The target is a GRAM domain-containing protein from an Acidobacteriota bacterium, possibly just one domain of it.

Target sequence: MLFLILKTVMQAVGDSMGSMIAVEFPEGEVLMQEPKTTFMGQKSNELAQASEDGGLVLTRDGLHFVPSSSGMSLTIPVDRISNLSTPRRFLGKSKTFELLQVDFKSEDGIDDSAAFTVSNPKSWLQAIQSVMG

Starting minibinder: MSLEERLASMSEAEFAEYMAKNREEVMALLASSDKAEVKRLIKENSEERRSIRIEYYSLKAAQAA

The predicted pose of the binder on its target:
């Protein structure tokens, strides 16, 4: 069911990302989700620097970033993840809280990294490790 | 050209763009649909999009082997 008429605009952002995730991933596929995440960038990104808002979703096949606007999505297949960490810095950007950092191999076999804000970085790290085997 | 042939020729960036364009179209359709149609569109599209994603990465893994 869509929301009550009077609250539609105030909840559009959260519902919009929730709807994007629901369209992208069948309900039973989503192992963990963070509807309000900030993508801190990607080490190999030629246009790096700008942070981007979106959602983060874990499925059995990988970790997925879904941008809330016209940005690019990122999918990191589980078999390409090489390391997980929870630093406070990524690509020269510092936070007062820990981030989730994922180190992985690109499709070309080159080392790459991405980082995300999540509500509980340790829980995310453990969830991703459980899918890695 | 078949969907399989198109997917096999895409880089990850091209695949992401392909999937994003389709998602934008579906989201626009949801915004103008009634409750029953929204449920149907979500179910049908999420299942199809998962199938396409699994096929894409399977094709890429086969190419890397």
């Amino acid at each position: 069911m869509l929301f009550l008429i009077l609250k539609t605009v105030m909840q559009a952002v959260g519902d919009s990302m929730g709807s994007m995730i629901a369209v992208e991933f069948p309900e039973g596929e989503v192992l963990m989700q963070e509807p309000k995440t900030t993508f801190m960038g990607q080490k190999s990104n030629e246009l790096a620097q700008a942070s981007e808002d979106g959602g983060l979703v874990l499925t059995r096949d990988g970790l997925h970033f879904v941008p809330s606007s016209s940005g690019m999505s990122l999918t990191i297949p589980v078999d390409r993840i090489s390391n997980l960490s929870t630093p406070r810095r990524f690509l020269g950007k510092s936070k007062t809280f820990e981030l989730l950092q994922v180190d992985f191999k690109s499709e070309d076999g080159i080392d790459d990294s991405a980082a995300f804000t999540v509500s509980n970085p340790k829980s995310w790290l453990q969830a991703i490790q459980s899918v890695m085997g | 050209m078949s969907l399989e042939e198109r997917l096999a020729s895409m880089s990850e960036a091209e695949f992401a763009e392909y999937m994003a364009k389709n998602r934008e179209e579906v989201m626009a359709l949801l915004a103008s649909s009634d409750k029953a149609e929204v449920k149907r569109l979500i179910k049908e599209n999420s299942e199809e999009r998962r199938s396409i994603r699994i096929e894409y990465y399977s094709l890429k893994a086969a190419q890397a082997a």

All structures and binding outcomes here come from computational prediction, not from measurement.

## Round 1: A16→V, R23→K, Y56→D

In the starting design, our reference, binder R23 packs against target M20 and forms a salt bridge with target E24. Binder A16 grazes target M72 and S73, and binder Y56 grazes target E107.

The variant scores far below the reference, with no reliable binding pose. Lysine may not reproduce arginine's contacts, and aspartate could repel target E107, but the three effects can't be separated.

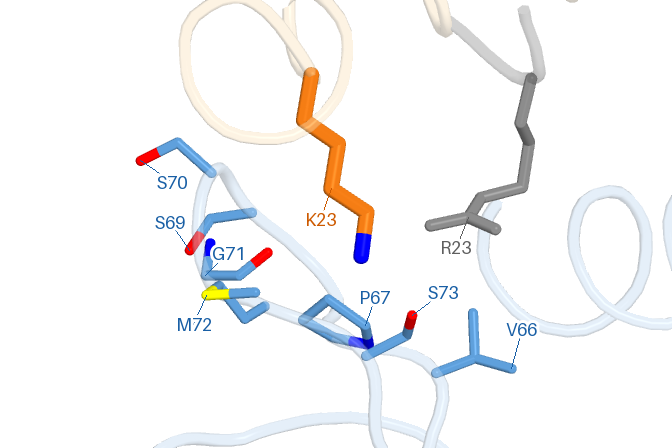
R23→K overlaid on the reference near target V66, P67, M72 and S73, with the old side chain gray, the new one orange and target residues blue. Throughout, dashed lines are the polar contacts of just the one model drawn; the text counts only contacts that most of the models share.

## Round 2: S46→Y

Binder S46, in helix 3, nestles against target V23, F25 and P26 and makes a backbone-to-backbone hydrogen bond with that valine.

Tyrosine is predicted to bind far worse, and the complex has no dependable pose. Where two backbones come this close, there is probably no room for an aromatic ring.

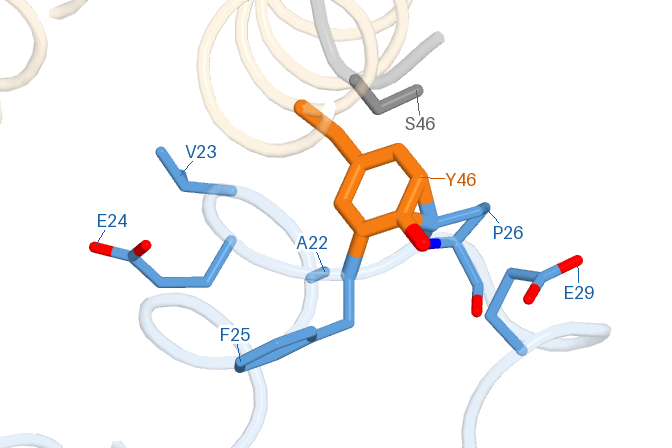
S46→Y beside target V23, F25 and P26.

## Round 3: R50→K

Binder R50 lies against target P26 and forms a salt bridge with target E29.

The prediction comes out about level, so arginine stays. Lysine still packs against both residues, though the salt bridge disappears, as does binder I54's contact with target D61. This particular bridge seems dispensable when packing and positive charge remain.

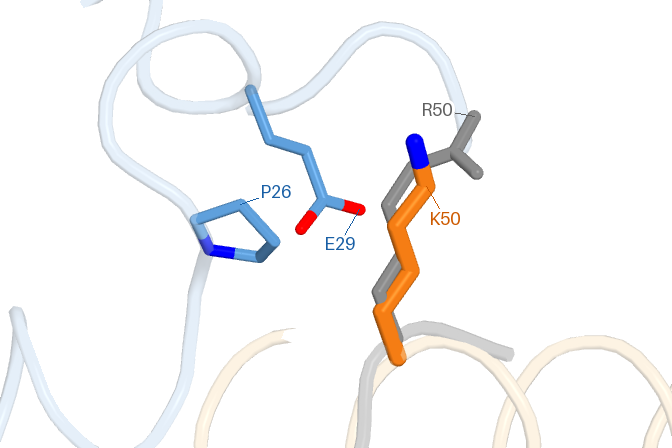
R50→K with target P26 and E29.

## Round 4: V26→M, K39→E, S46→A

Binder V26, in helix 2, and S46 both touch target V23, while binder K39 has no lasting target contact.

This combination comes out behind in the prediction. Neither M26 nor E39 engages the target, and A46 keeps target F25 and P26 but loses V23, hydrogen bond included. Binder I42 and E47 pick up target V23 and P26, respectively, while binder M27 loses target S19 and M20, and binder R49 loses target V23. The binder may have shifted, though no single change can be blamed.

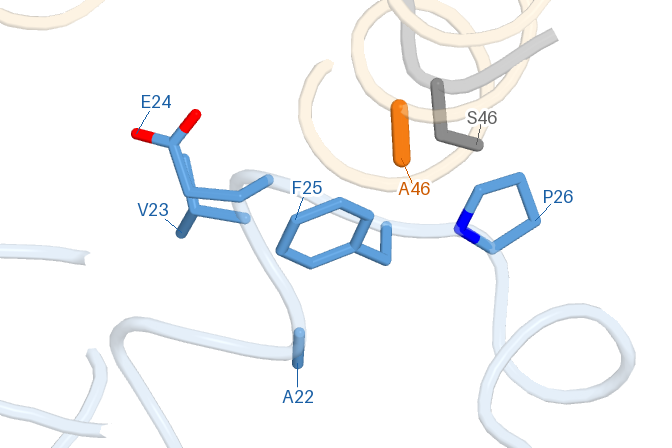
S46→A alongside target A22 through P26.

## Round 5: V26→Y

Binder V26 makes a hydrophobic contact with target V23.

Tyrosine is predicted to destabilize the complex severely, leaving no trustworthy pose. Its broad, rigid ring likely cannot fit where the valine sits.

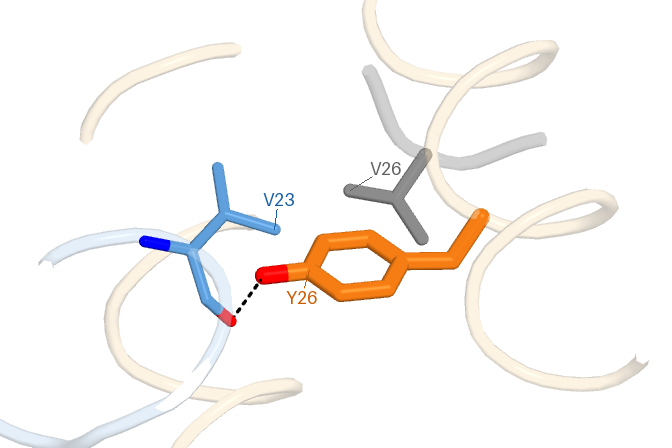
V26→Y next to target V23.

## Round 6: A61→K

Binder A61, near the end of helix 3, makes no consistent contact with the target.

The variant scores above the reference and replaces it. K61 forms a salt bridge with target D79, and binder E17 now touches target M72. A long, positive side chain apparently reaches an acidic partner that alanine cannot, extending the interface.

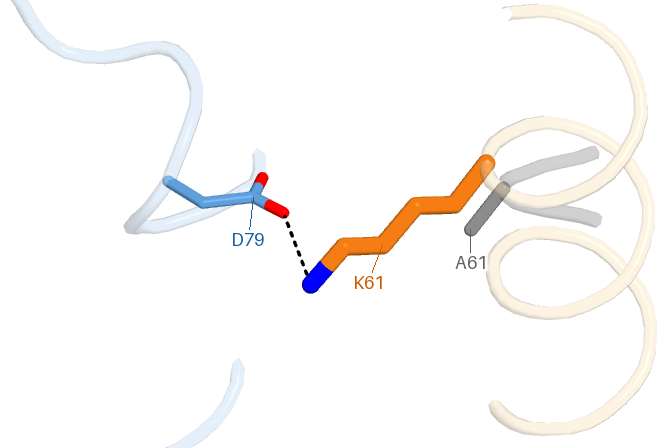
A61→K with target D79.

## Round 7: I54→L

Binder I54 rests against target D61.

Predicted binding is essentially unchanged, and isoleucine is kept. Leucine makes the same contact, suggesting that the side chain's branching matters little here.

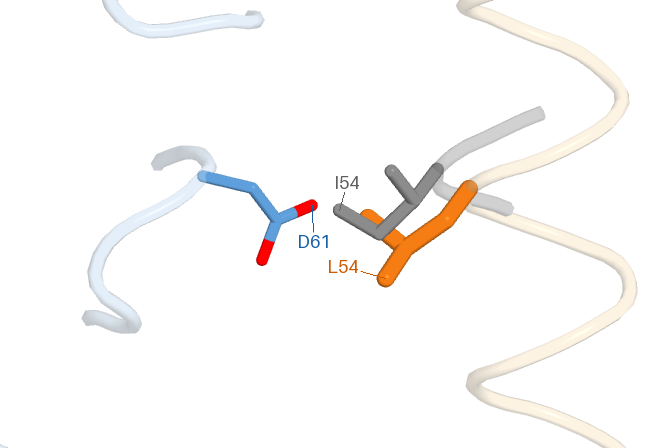
I54→L beside target D61.

## Round 8: Y56→F

Binder Y56 only brushes target E107.

Phenylalanine scores about even with the reference and is not adopted. It has no steady contact with the target, so the tyrosine hydroxyl probably contributes little.

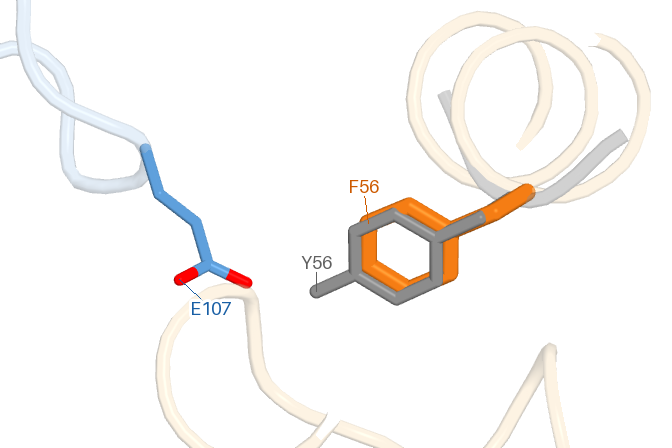
Y56→F near target E107.

## Round 9: E12→Q, R23→K, K61→S

These binder residues all form salt bridges: E12 with target R80, R23 with target E24, and K61 with target D79. Binder E12 also contacts target E107, and R23 packs on target M20.

The variant falls far behind in the prediction and has no settled pose. Removing two charges and shortening a third side chain plausibly weakens several anchors at once, but their shares are unknown.

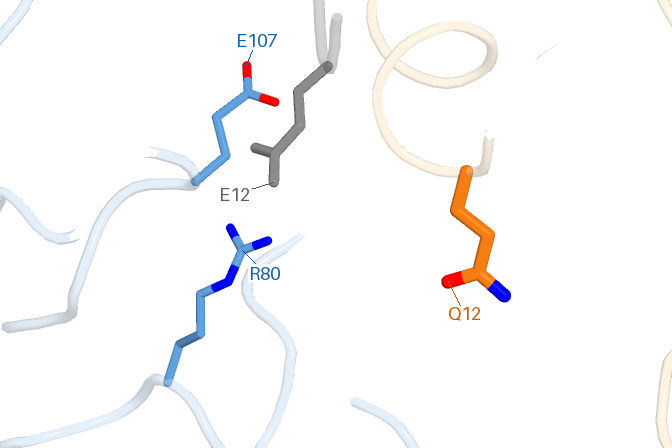
E12→Q overlaid on the reference, with target R80 and E107.

## Round 10: M19→K

Binder M19, in helix 2, makes only glancing contact with target E24.

Lysine is predicted to bind far better, and this design becomes the reference. K19 hydrogen-bonds to target T75. Elsewhere, binder N45 gains a hydrogen bond to the backbone of target V23, while binder R49 loses its contact with that valine. The likely benefit is a polar tip that finds a partner and helps seat the binder. The nearby acid might also favor a positive charge, though no salt bridge appears.

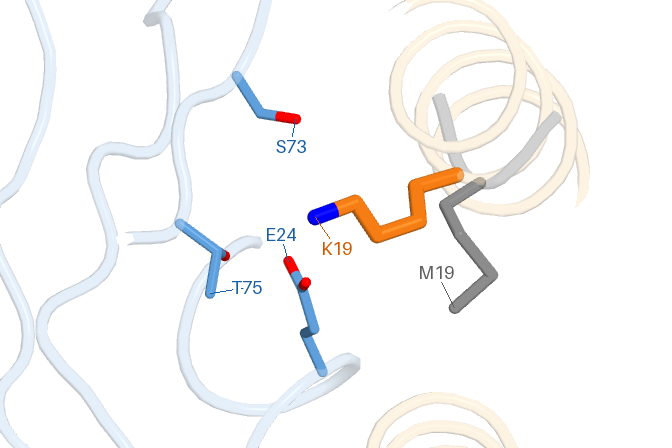
M19→K among target E24, S73 and T75.

## Round 11: E12→Q

Besides its salt bridge to target R80, binder E12 packs against target E107 and makes a backbone hydrogen bond to it, despite their like charges.

Even alone, this change scores far below the reference, and no convincing pose emerges. Glutamine keeps the size but drops the charge, so the attraction to target R80 seems to outweigh any repulsion from E107. This change could be enough to explain round 9.

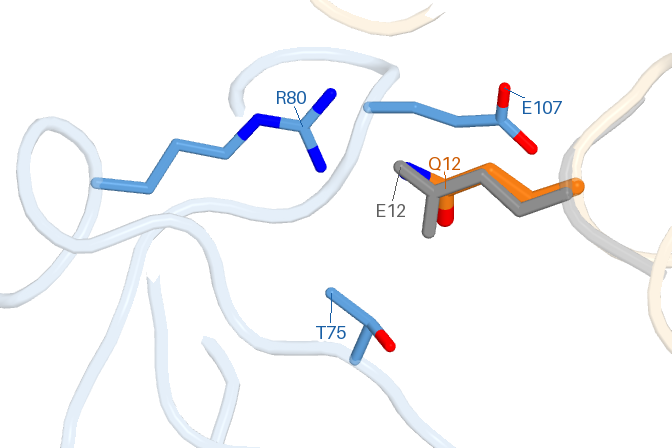
E12→Q overlaid on the reference, near target T75, R80 and E107.

## Round 12: S2→T

Binder S2 sits in the N-terminal loop, away from the target.

The prediction hardly moves, and serine stays. Threonine makes no contact either, as expected for a conservative swap outside the interface.

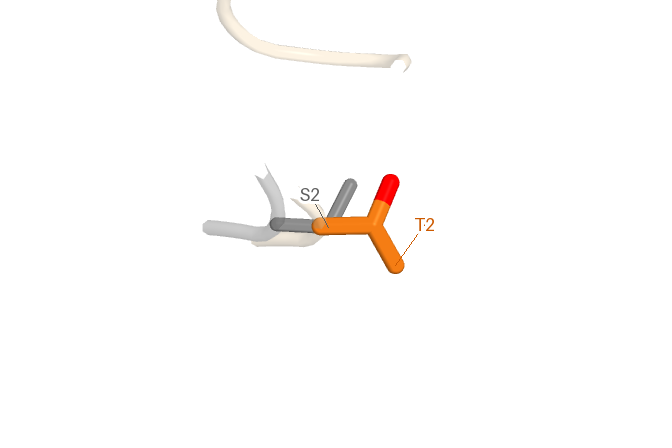
S2→T, with no target residue close enough to draw.

## Round 13: L30→R, R53→F, Y57→Q

Binder R53 packs against target F25 and H64 and forms salt bridges with target E29 and D61. Binder Y57 lies on target T75 and P77, and binder L30 skims target V23.

Together the changes are predicted to destabilize the complex badly, and no reliable pose is found. Phenylalanine cannot pair with acids, glutamine lacks tyrosine's flat packing surface, and arginine brings charge near a hydrophobic residue. Any of these could be responsible.

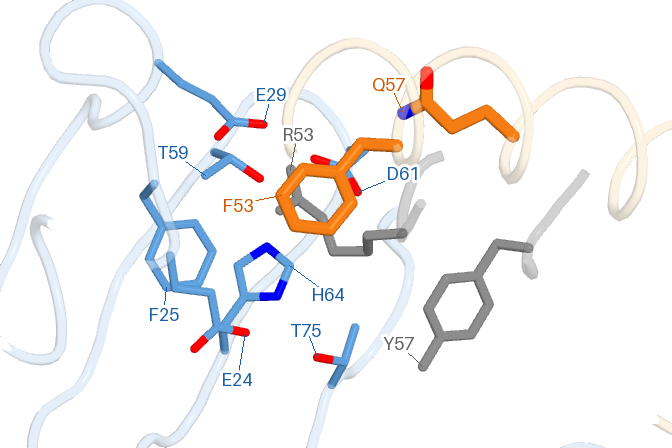
R53→F and Y57→Q overlaid on the reference, with target F25, E29, D61, H64 and T75.

## Round 14: V26→M, R49→M, S51→R

Binder V26 packs on target V23. Binder R49 leans on target E24, by now without the salt bridge it had at the start, and binder S51 has no stable contact.

The trio comes out ahead in the prediction, and all three changes enter the reference. M26 and M49 keep their predecessors' packing partners, R51 stays off the target, and binder M27 loses target V23. These contacts don't explain the gain. Since V26→M also appears in round 4, methionine there looks tolerable in the right context, without being a demonstrated improvement.

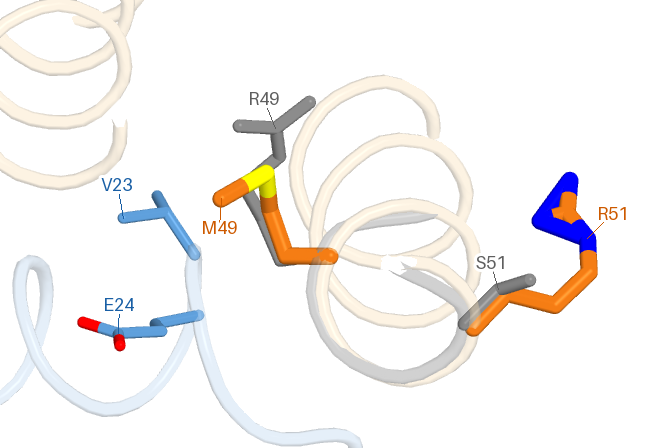
R49→M and S51→R, with target V23 and E24.

## Round 15: S11→Q

Binder S11, in the loop before helix 2, is at the fringe of target E107.

The two designs score about the same, so the reference stands. Glutamine touches that glutamate just as lightly, and its extra length seems to add nothing.

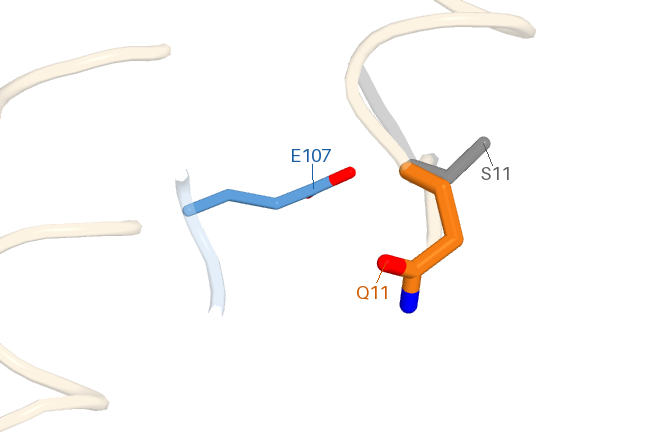
S11→Q near target E107.

## Round 16: S46→M

Binder S46 still sits against target V23, F25 and P26, with its backbone hydrogen bond intact.

Methionine is predicted to bind much worse, with no well-defined pose. A flexible side chain fares as poorly as the rigid tyrosine of round 2, which points to size as the problem.

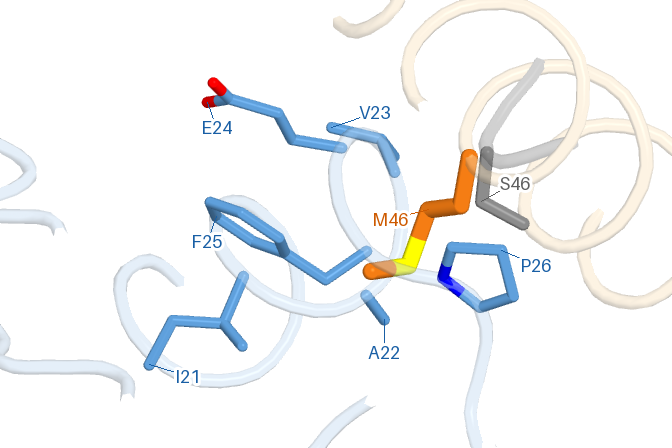
S46→M overlaid on the reference, beside target I21 through P26.

## Round 17: Y56→W

Binder Y56 has just its marginal contact with target E107.

Tryptophan scores below the reference and is dropped. It makes no steady target contact, and binder E12 loses both its packing and its backbone hydrogen bond with target E107. Given that phenylalanine is tolerated, the larger ring may be disturbing this neighboring anchor.

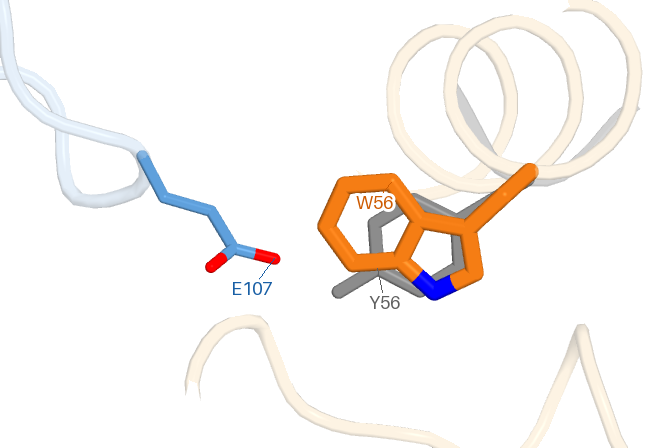
Y56→W near target E107.

## What the predictions favor

The best design overall comes from round 14 and carries M19→K, V26→M, R49→M, S51→R and A61→K. It is predicted to bind far better than the start, with a confidently modelled interface.

Final sequence: MSLEERLASMSEAEFAEYKAKNREEMMALLASSDKAEVKRLIKENSEEMRRIRIEYYSLKKAQAA

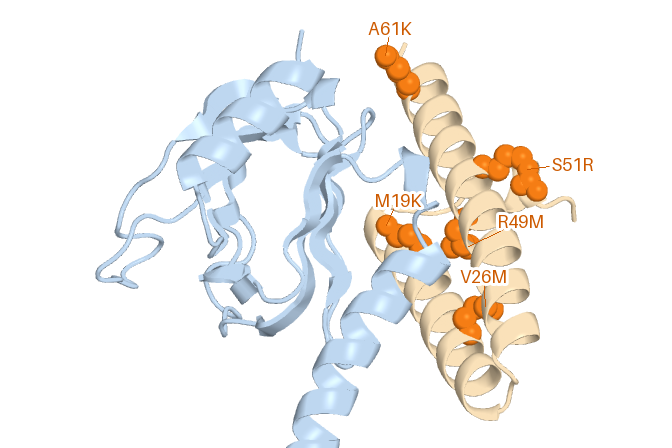
The final complex, with the target pale blue, the binder pale orange and the side chains that differ from the start as orange spheres.

The predictions favor a close fit around target A22 to P26. Binder position 46 needs a small side chain, with serine the best supported, and binder N45 adds a hydrogen bond to the target backbone. Hydrophobic binder residues surround this spot: valine or methionine at 26 on target V23, I42 on target A22, and M27 on target S16, S19 and M20.

Around that center, they favor well-placed charges: binder E12 opposite target R80, K19 reaching target T75, and K61 opposite target D79, each supported by a single change. Binder R23 against target E24, R53 between target E29 and D61, and Y57 on target T75 and P77 also look worth keeping, though they are only tested in combinations. Binder positions 2, 11, 50 and 54 accept the conservative swaps tried.

The things to avoid in the binder are bulk at 46, tyrosine at 26, tryptophan at 56, and loss of the negative charge at 12.